The target was axonemal dynein heavy chain 3 from Pancrustacea, possibly a single domain of it.

Target sequence: MMVPDYVMIAKIVLFSIGFIEADSLARKIIDTYRLCSEQLSTQHHYDYGMRAVKAVLQAANNLRLLMPDVPESQVVLRAIREVNLPKFVAQDVPLFEGIVQDLFPSEKDSTITIDPALMTAIQKTLQENNLQVRQ

Starting nanobody (VHH), numbered sequentially along the chain: QVQLVETGGGSVQAGDSLTLSCAASERIDSFNFIGWYRQVPGKEREPVAALHVKYGITNYADSVEGRFTISRDNAKNTMYLRMSSLKPEDTAVYYCAALRFPGDEAFYLYWGQGTQVTVSS

Computed backbone of the complex, before any changes:
Amino acid sequence: MMVPDYVMIAKIVLFSIGFIEADSLARKIIDTYRLCSEQLSTQHHYDYGMRAVKAVLQAANNLRLLMPDVPESQVVLRAIREVNLPKFVAQDVPLFEGIVQDLFPSEKDSTITIDPALMTAIQKTLQENNLQVRQ
Amino acid sequence: QVQLVETGGGSVQAGDSLTLSCAASERIDSFNFIGWYRQVPGKEREPVAALHVKYGITNYADSVEGRFTISRDNAKNTMYLRMSSLKPEDTAVYYCAALRFPGDEAFYLYWGQGTQVTVSS
């Protein structure tokens, strides 16, 4: 069954990269795509399958490393937005935003604005310093 | 294709220790994360332990924290799960897993075939 496998895969990946609430966040990722498939328009290029889930998980991994002090749900929400917003046609963007607001209600106004120069410096520092991470 | 093969499962008594091994067909340091998962029939596969390969950071399920230890031996391309103070509720099929993020848009999750651990009261 594909749906249970997606949640399990997402939970495994999130747990592996250190997310504490891996089960809850995995279910939210999968639910986002299920609701998108039910509510958004039908477009040939829309993909809500394993490739789309993998893209979110890879984005979450990268963002977690860049923003270690940001709450986990905000990191996952940003990963979902970065992967998906560029793909949606304009009429679907408000519907998508409604879906993620429903699934992440405490994060409605939590979009983090990071100075691009600061983000670049953080990325370089993480890559250059064989990072020591709190155990 | 990456292959993972678990060994070391078996039947033991509550309170015993057991070490599972997982041999990989590629170097352990070629993966981003390695881990152990388990499944009881009729339930979802659940995470047990994970290790960030580059930084050595570990994460454990609450139910095994302090009793189980994930480790690896890069020379042998093998990861381990040392399980101590085993309880009947640890009875499950145990799977090793490896995760590779070789680029921005790809990840690969590899599984072993599983090995049975049975803990009798």
């Amino acid at each position: 069954m594909m749906v249970p496998d997606y949640v399990m895969i997402a939970k495994i990946v999130l747990f592996s990269i250190g997310f504490i609430e891996a089960d809850s966040l995995a279910r939210k990722i999968i639910d986002t795509y299920r609701l998108c498939s039910e509510q958004l328009s039908t477009q040939h290029h829309y993909d809500y399958g394993m490739r789309a889930v993998k893209a979110v998980l890879q984005a979450a991994n990268n963002l977690r490393l860049l923003m270690p002090d940001v709450p986990e749900s905000q990191v996952v929400l940003r990963a979902i937005r970065e992967v998906n917003l560029p793909k949606f046609v304009a009429q679907d963007v408000p519907l998508f935003e409604g879906i993620v607001q429903d699934l992440f209600p405490s994060e409605k106004d939590s979009t983090i604005t990071i100075d691009p120069a600061l983000m670049t410096a953080i990325q370089k520092t993480l890559q250059e310093n064989n990072l020591q991470v709190r155990q | 294709q990456v292959q993972l093969v678990e060994t070391g499962g078996g039947s033991v008594q509550a309170g015993d220790s057991l070490t599972l091994s997982c041999a990989a067909s590629e170097r352990i340091d070629s993966f981003n994360f390695i881990g152990w998962y388990r499944q009881v029939p009729g339930k979802e596969r659940e995470p047990v332990a994970a290790l960030h390969v580059k930084y050595g950071i570990t994460n454990y399920a609450d139910s095994v924290e302090g009793r189980f230890t994930i480790s690896r031996d890069n020379a042998k391309n093998t990861m381990y799960l040392r399980m101590s103070s085993l309880k009947p509720e640890d009875t499950a099929v145990y799977y090793c897993a490896a995760l590779r993020f070789p680029g921005d848009e790809a990840f690969y999750l590899y599984w072993g075939q599983g090995t049975q651990v049975t803990v009798s009261s």

All structures and outcomes described here were predicted by computation, and none was measured experimentally.

## Variant 1: F33T/I57K

In the starting binder, F33 in CDR1 lay against target S16 and I17, while I57 in CDR2 had no stable contact. The two edits together were predicted to strengthen binding, and the variant became the parent for further edits. T33 kept only the S16 contact, K57 stayed free, and binder Y55 now met target L65. A smaller residue at 33 may have let CDR2 settle closer, although neither edit was tested alone.

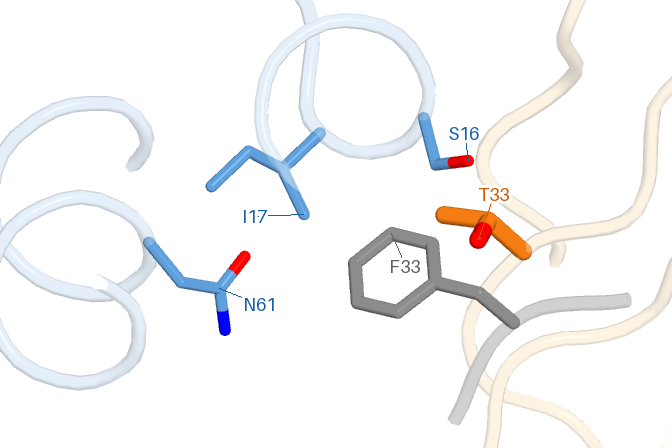
F33T beside target S16, I17 and N61, with the old side chain in gray, the new one in orange and target residues in blue. Throughout, dashed lines are the polar contacts of just the one model drawn; a bond that most other predictions lack is treated as absent in the text.

## Variant 2: G103T/E105L

Both edits fell in CDR3, where G103 grazed target N129 and E105 had no steady partner. Predicted affinity was lower, and the parent was kept. T103 formed a backbone hydrogen bond to target K54, and L105 rested on target R51. These added contacts did not explain the loss.

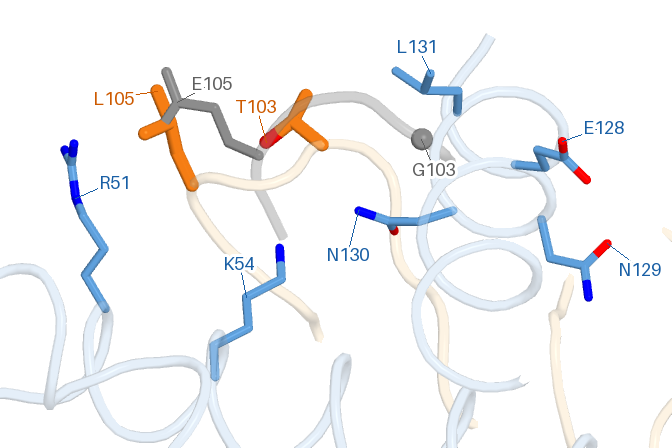
G103T and E105L with target R51, K54 and E128 to L131.

## Variant 3: A50P/Y55W

In CDR2, A50 sat against target F15 and S16, and Y55 against target L65. The pair was expected to hurt binding severely and was dropped. The complex could not be modelled reliably, so no new contacts could be assigned. Proline lacks a backbone NH and may have distorted the strand facing F15, but the bulkier tryptophan could also have contributed.

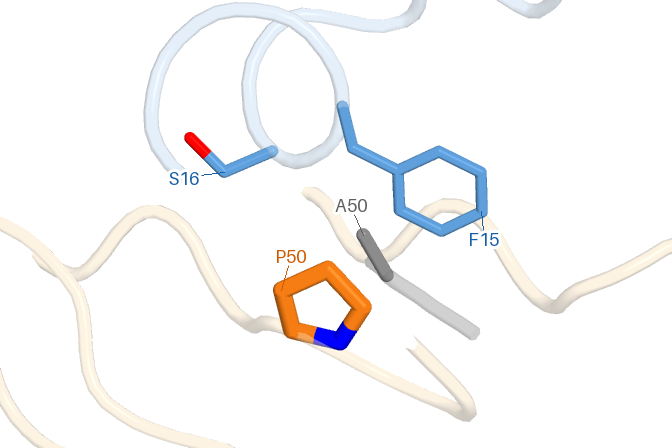
A50P next to target F15 and S16.

## Variant 4: Y55I/G103A

These edits replaced Y55, which touched target L65, and G103, which brushed target N129. Predicted affinity was essentially unchanged, so the parent stayed. Neither I55 nor A103 held a stable contact, suggesting that the contact between Y55 and L65 contributed little.

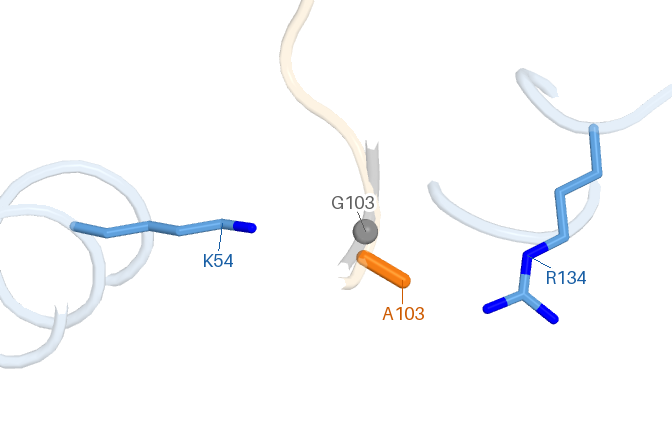
G103A with target K54 and R134, the parent superimposed on the variant's pose.

## Variant 5: A50Y/N59W/F107T

A50 contacted target F15 and S16. N59, also in CDR2, hydrogen-bonded to the backbone of target F15 and F19 and lay against F15 and G18. F107 in CDR3 rested on target helix residues I9, V13, K54 and L57. The combination was predicted to weaken binding greatly and was discarded. No dependable binding mode emerged. Two large aromatics may have crowded F15 while threonine left a mostly hydrophobic patch uncovered, but these effects could not be separated.

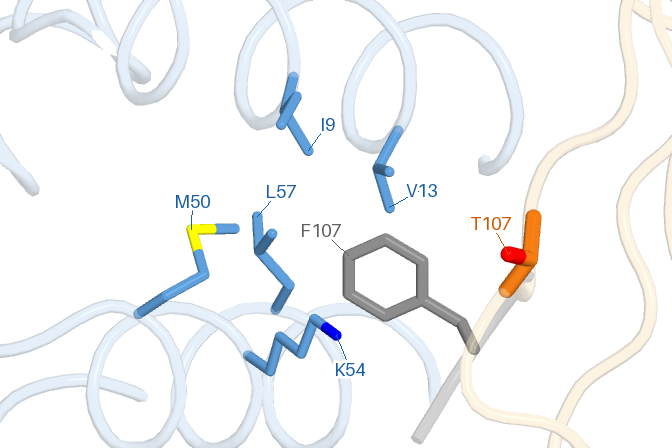
F107T with target I9, V13, M50, K54 and L57, the variant superimposed on the parent's pose.

## Variant 6: E105R/F107V

E105 had no lasting contact, whereas F107 covered target I9, V13, K54 and L57. The variant had lower predicted affinity and was not retained. R105 only skimmed target Q58, and V107 reached K54 alone. Valine was probably too short to span the hydrophobic patch, though the charge reversal near a basic stretch of the target may also have mattered.

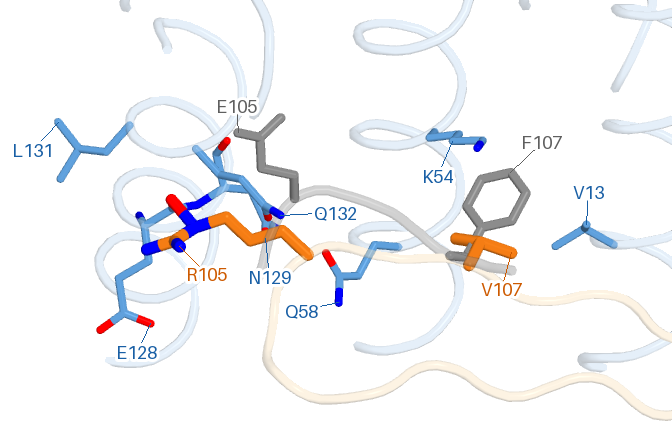
F107V and E105R with target residues including V13, K54 and Q58.

## Variant 7: A50E/D104L/F107L

A50 faced target F15 and S16, D104 in CDR3 lightly touched target N129 to L131, and F107 occupied the patch around target V13 and L57. Predicted affinity was much lower, and the parent stood. The binder could not be placed with confidence. Burying a charged glutamate against F15 was one plausible cause, and losing the ring at 107 was another.

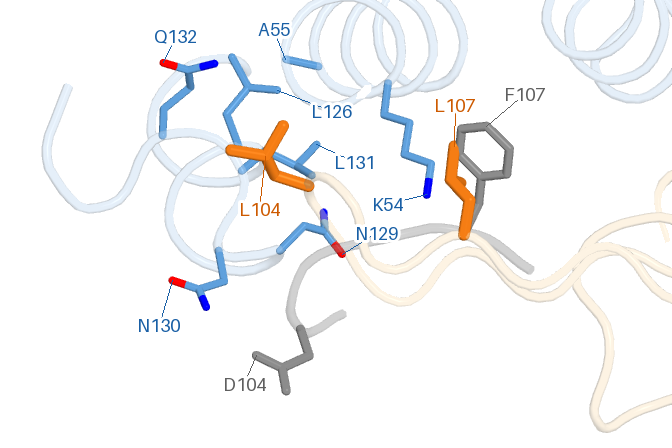
F107L and D104L with target K54, A55 and N129 to Q132, the variant superimposed on the parent's pose.

## Variant 8: H52G/Y55E/F101S

H52 and Y55 in CDR2 both leaned on target L65, and F101 in CDR3 on target Q58 and N61. The edits were expected neither to help nor to hurt appreciably and were not carried forward. G52 and E55 made no steady contact. However, S101 and the backbone of binder A106 hydrogen-bonded to target K54, and binder E105 formed a salt bridge with target R51. The new polar contacts may have offset the lost packing.

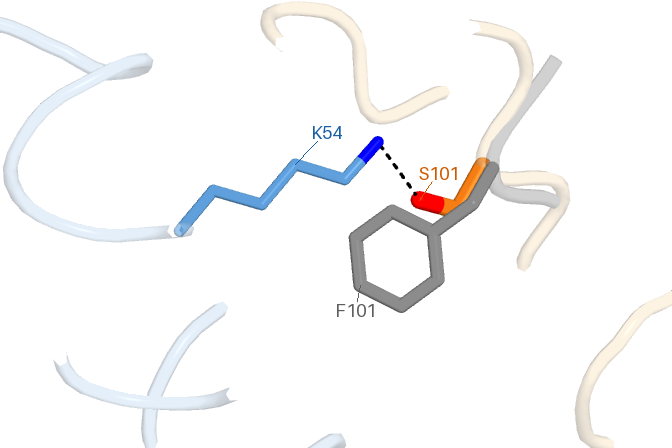
F101S with target K54, the parent superimposed on the variant's pose.

## Variant 9: H52R

H52 contacted only target L65. This single edit was predicted to strengthen binding and was adopted. R52 kept the L65 contact, lay along target I17, and hydrogen-bonded to the I17 backbone and to target N61. Arginine probably suited the site because its long aliphatic stem could cover hydrophobic residues while its guanidinium group reached acceptors beyond the range of histidine.

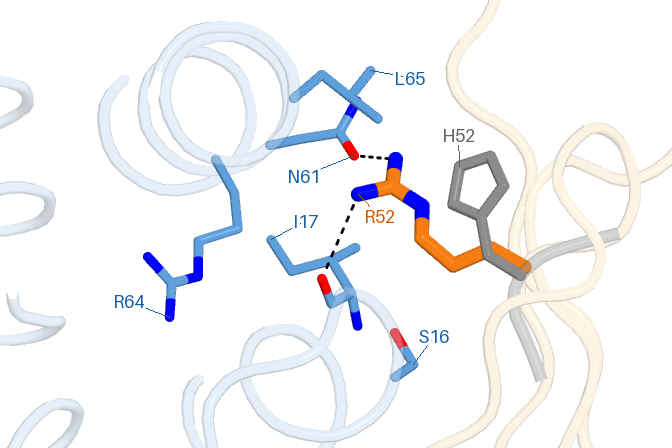
H52R among target S16, I17, N61, R64 and L65.

## Variant 10: E105D/A106G

In the new parent, CDR3 residues E105 and A106 each grazed target Q58. Predicted affinity was higher with both shortened, and this variant became the parent. D105 had no stable partner, and G106 only brushed target K54 and Q58. The contacts did not account for the gain, which might have reflected an easier loop conformation.

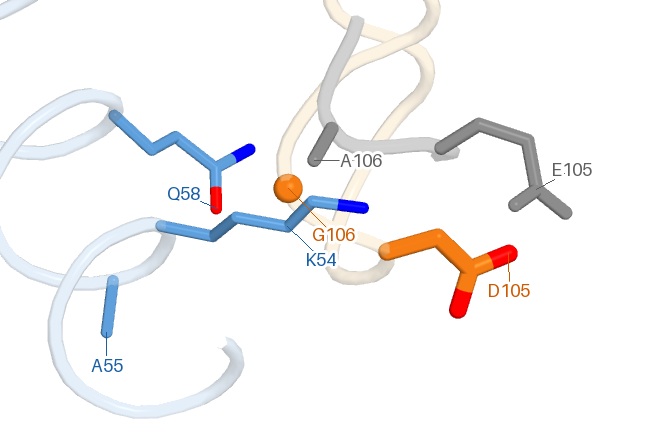
E105D and A106G near target K54, A55 and Q58.

## Variant 11: L99I/G103P/D104G

Within CDR3, L99 touched target V13, G103 now made a backbone hydrogen bond to target Q58, and D104 skimmed Q58. The three edits were expected to help, and all were carried forward. I99 stayed on V13, P103 met target Q132, and G104 lightly touched target Q58, N129 and N130. Binder F101 also gained contact with V13, and G106 formed a backbone hydrogen bond to Q58. Together, the edits may have reshaped the loop to fit the target helices more closely.

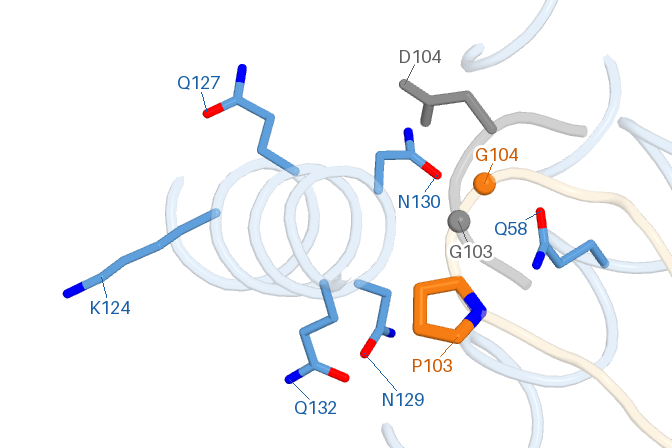
G103P and D104G with target residues including Q58, N129, N130 and Q132.

## Variant 12: I28T/N32D

Neither I28 nor N32, both in CDR1, had a steady contact with the target. Changing them was predicted to weaken binding, so the parent was retained. The new residues were likewise unengaged, but neighbouring T33 lost the hydrogen bond it made to target S16 in the parent. This suggested an indirect effect through the shape of CDR1.

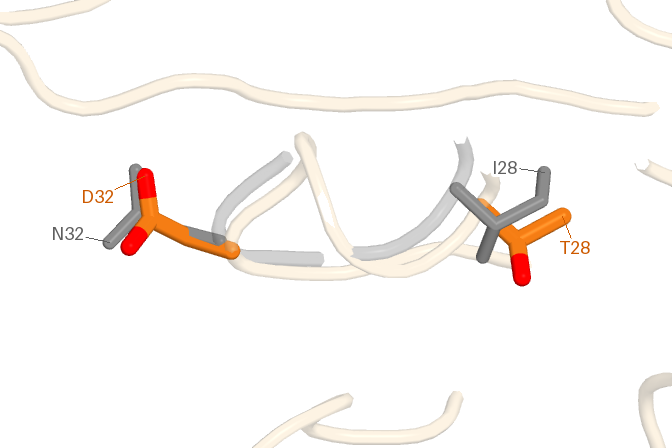
I28T and N32D, with no target residue near enough to be drawn.

## Variant 13: N59P/I99F/F101V

N59 hydrogen-bonded to the backbone of target F15 and F19, I99 touched target V13, and F101 spanned target V13, I17, Q58 and N61. Predicted affinity was far lower, and the edits were rejected. Modelling gave no trustworthy arrangement of the complex. Proline could not have donated the hydrogen bonds of asparagine, and the size changes at 99 and 101 may also have spoiled the fit around V13.

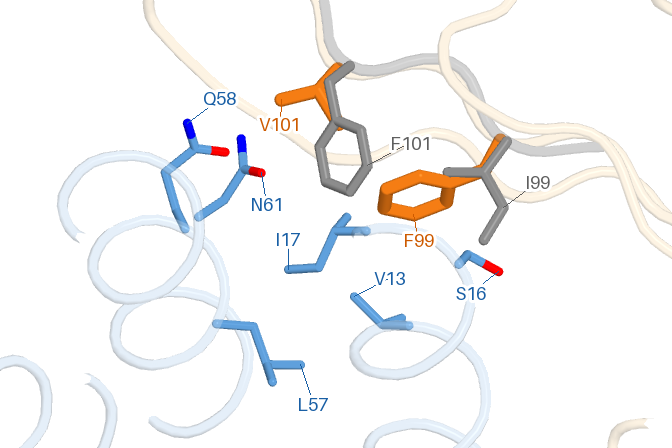
F101V and I99F with target V13, S16, I17, L57, Q58 and N61.

## Variant 14: Y55D/N59L

Y55 rested on target L65, and N59 bonded to the target backbone at F15 and F19. The pair was expected to hurt binding greatly and was not kept. D55 lost its contact, while L59 lay against target F15, G18 and I20 without hydrogen bonds. Binder Y37 gained a hydrogen bond to target S16, but T33 lost its own and R52 disengaged from target I17. Because variants 4 and 8 had tolerated changes at 55, loss of the N59 amide was the likelier cause.

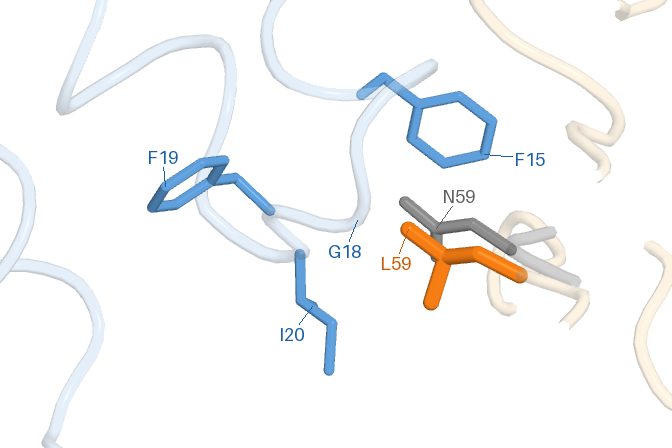
N59L beside target F15, G18, F19 and I20.

## Variant 15: I99L

This edit restored the starting leucine in place of I99, which contacted target V13. It was predicted to weaken binding sharply, and isoleucine was retained. L99 still touched V13, yet the hydrogen bonds from binder T33 to target S16 and from the binder P102 backbone to target Q58 disappeared. The β-branched shape of isoleucine therefore seemed to help position both CDR1 and CDR3 in this parent.

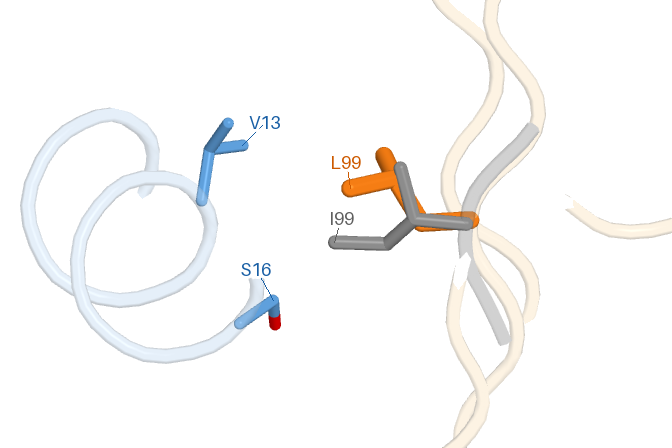
I99L with target V13 and S16.

## Variant 16: N32D/P102I/Y108D

N32 in CDR1 and Y108 in CDR3 had no stable contacts, while P102 made a backbone hydrogen bond to target Q58. Predicted affinity was higher, and the variant became the parent. I102 preserved that bond, neither aspartate engaged the target, and binder R52 added a hydrogen bond to the backbone of target N61. A subtle repositioning, or extra negative charge facing a basic surface, may have helped, but no single edit could be credited. N32D had also appeared in variant 12, so it did not determine either outcome by itself.

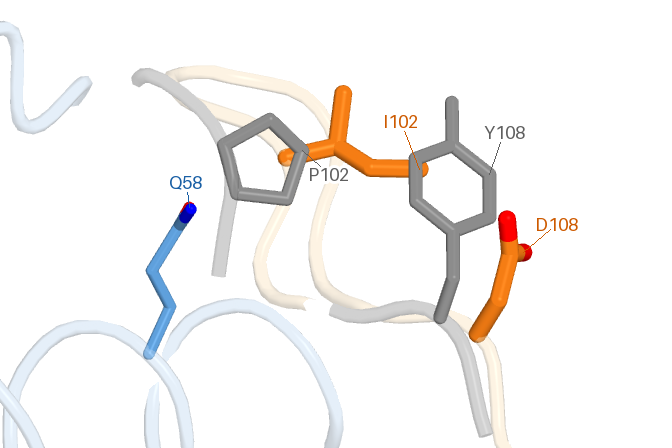
P102I and Y108D with target Q58.

## Variant 17: N59D/I99F

N59 donated hydrogen bonds to the backbone of target F15 and F19, and I99 sat on target V13. The edits were predicted to weaken binding greatly, leaving the parent in place. D59 only grazed target F15, G18 and I20, while F99 spread across target V13, S16 and I17. At S16, the hydrogen bond from binder T33 moved to the backbone, Y37 gained a bond and A50 lost contact. Binder R52 also lost its bond to the target N61 backbone. Aspartate probably failed to replace the amide as a donor, and the larger ring at 99 may have displaced its neighbours.

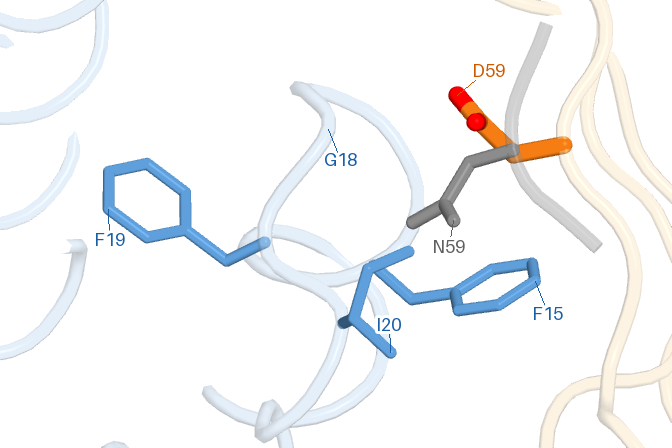
N59D beside target F15, G18, F19 and I20.

## Final design and target preferences

Variant 16 was the best design overall, with a confidently modelled interface and much higher predicted affinity than the start. It carried N32D/F33T/H52R/I57K/L99I/P102I/G103P/D104G/E105D/A106G/Y108D.

Final sequence: QVQLVETGGGSVQAGDSLTLSCAASERIDSFDTIGWYRQVPGKEREPVAALRVKYGKTNYADSVEGRFTISRDNAKNTMYLRMSSLKPEDTAVYYCAAIRFIPGDGFDLYWGQGTQVTVSS

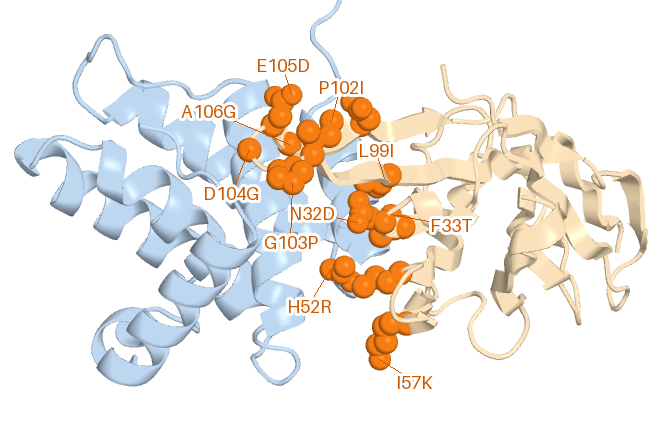
The final complex, with the target in pale blue, the binder in pale orange and side chains that differ from the start as orange spheres.

The predictions favored a binder that covered the target's largely hydrophobic helical face from I9 to I17 and secured its edges with hydrogen bonds. Binder framework residues Y37, P47 and W111, with L109 in CDR3, covered target I12 and F15, and binder E44 formed salt bridges with target K11 and R27. None of these positions was varied.

Single edits gave the clearest preferences: a long hydrogen-bond donor, arginine, at binder position 52 to link target I17 and N61, and isoleucine over leucine at 99 against target V13. Combined edits suggested a small residue at 50, an asparagine amide at 59 for the target backbone at F15 and F19, and a large aromatic at 107 for target I9, V13 and L57. The favored design also placed a small hydroxyl side chain at 33 beside target S16 and held target Q58 through the CDR3 backbone.

The predictions argued against combinations that put proline, bulk or charge at 50, replaced N59, shrank F107 or placed phenylalanine at 99. Position 55 was more forgiving. Added contacts alone did not ensure higher predicted affinity, and edits were generally disfavored when the hydrogen bond between binder T33 and target S16 was disturbed, even from a distance.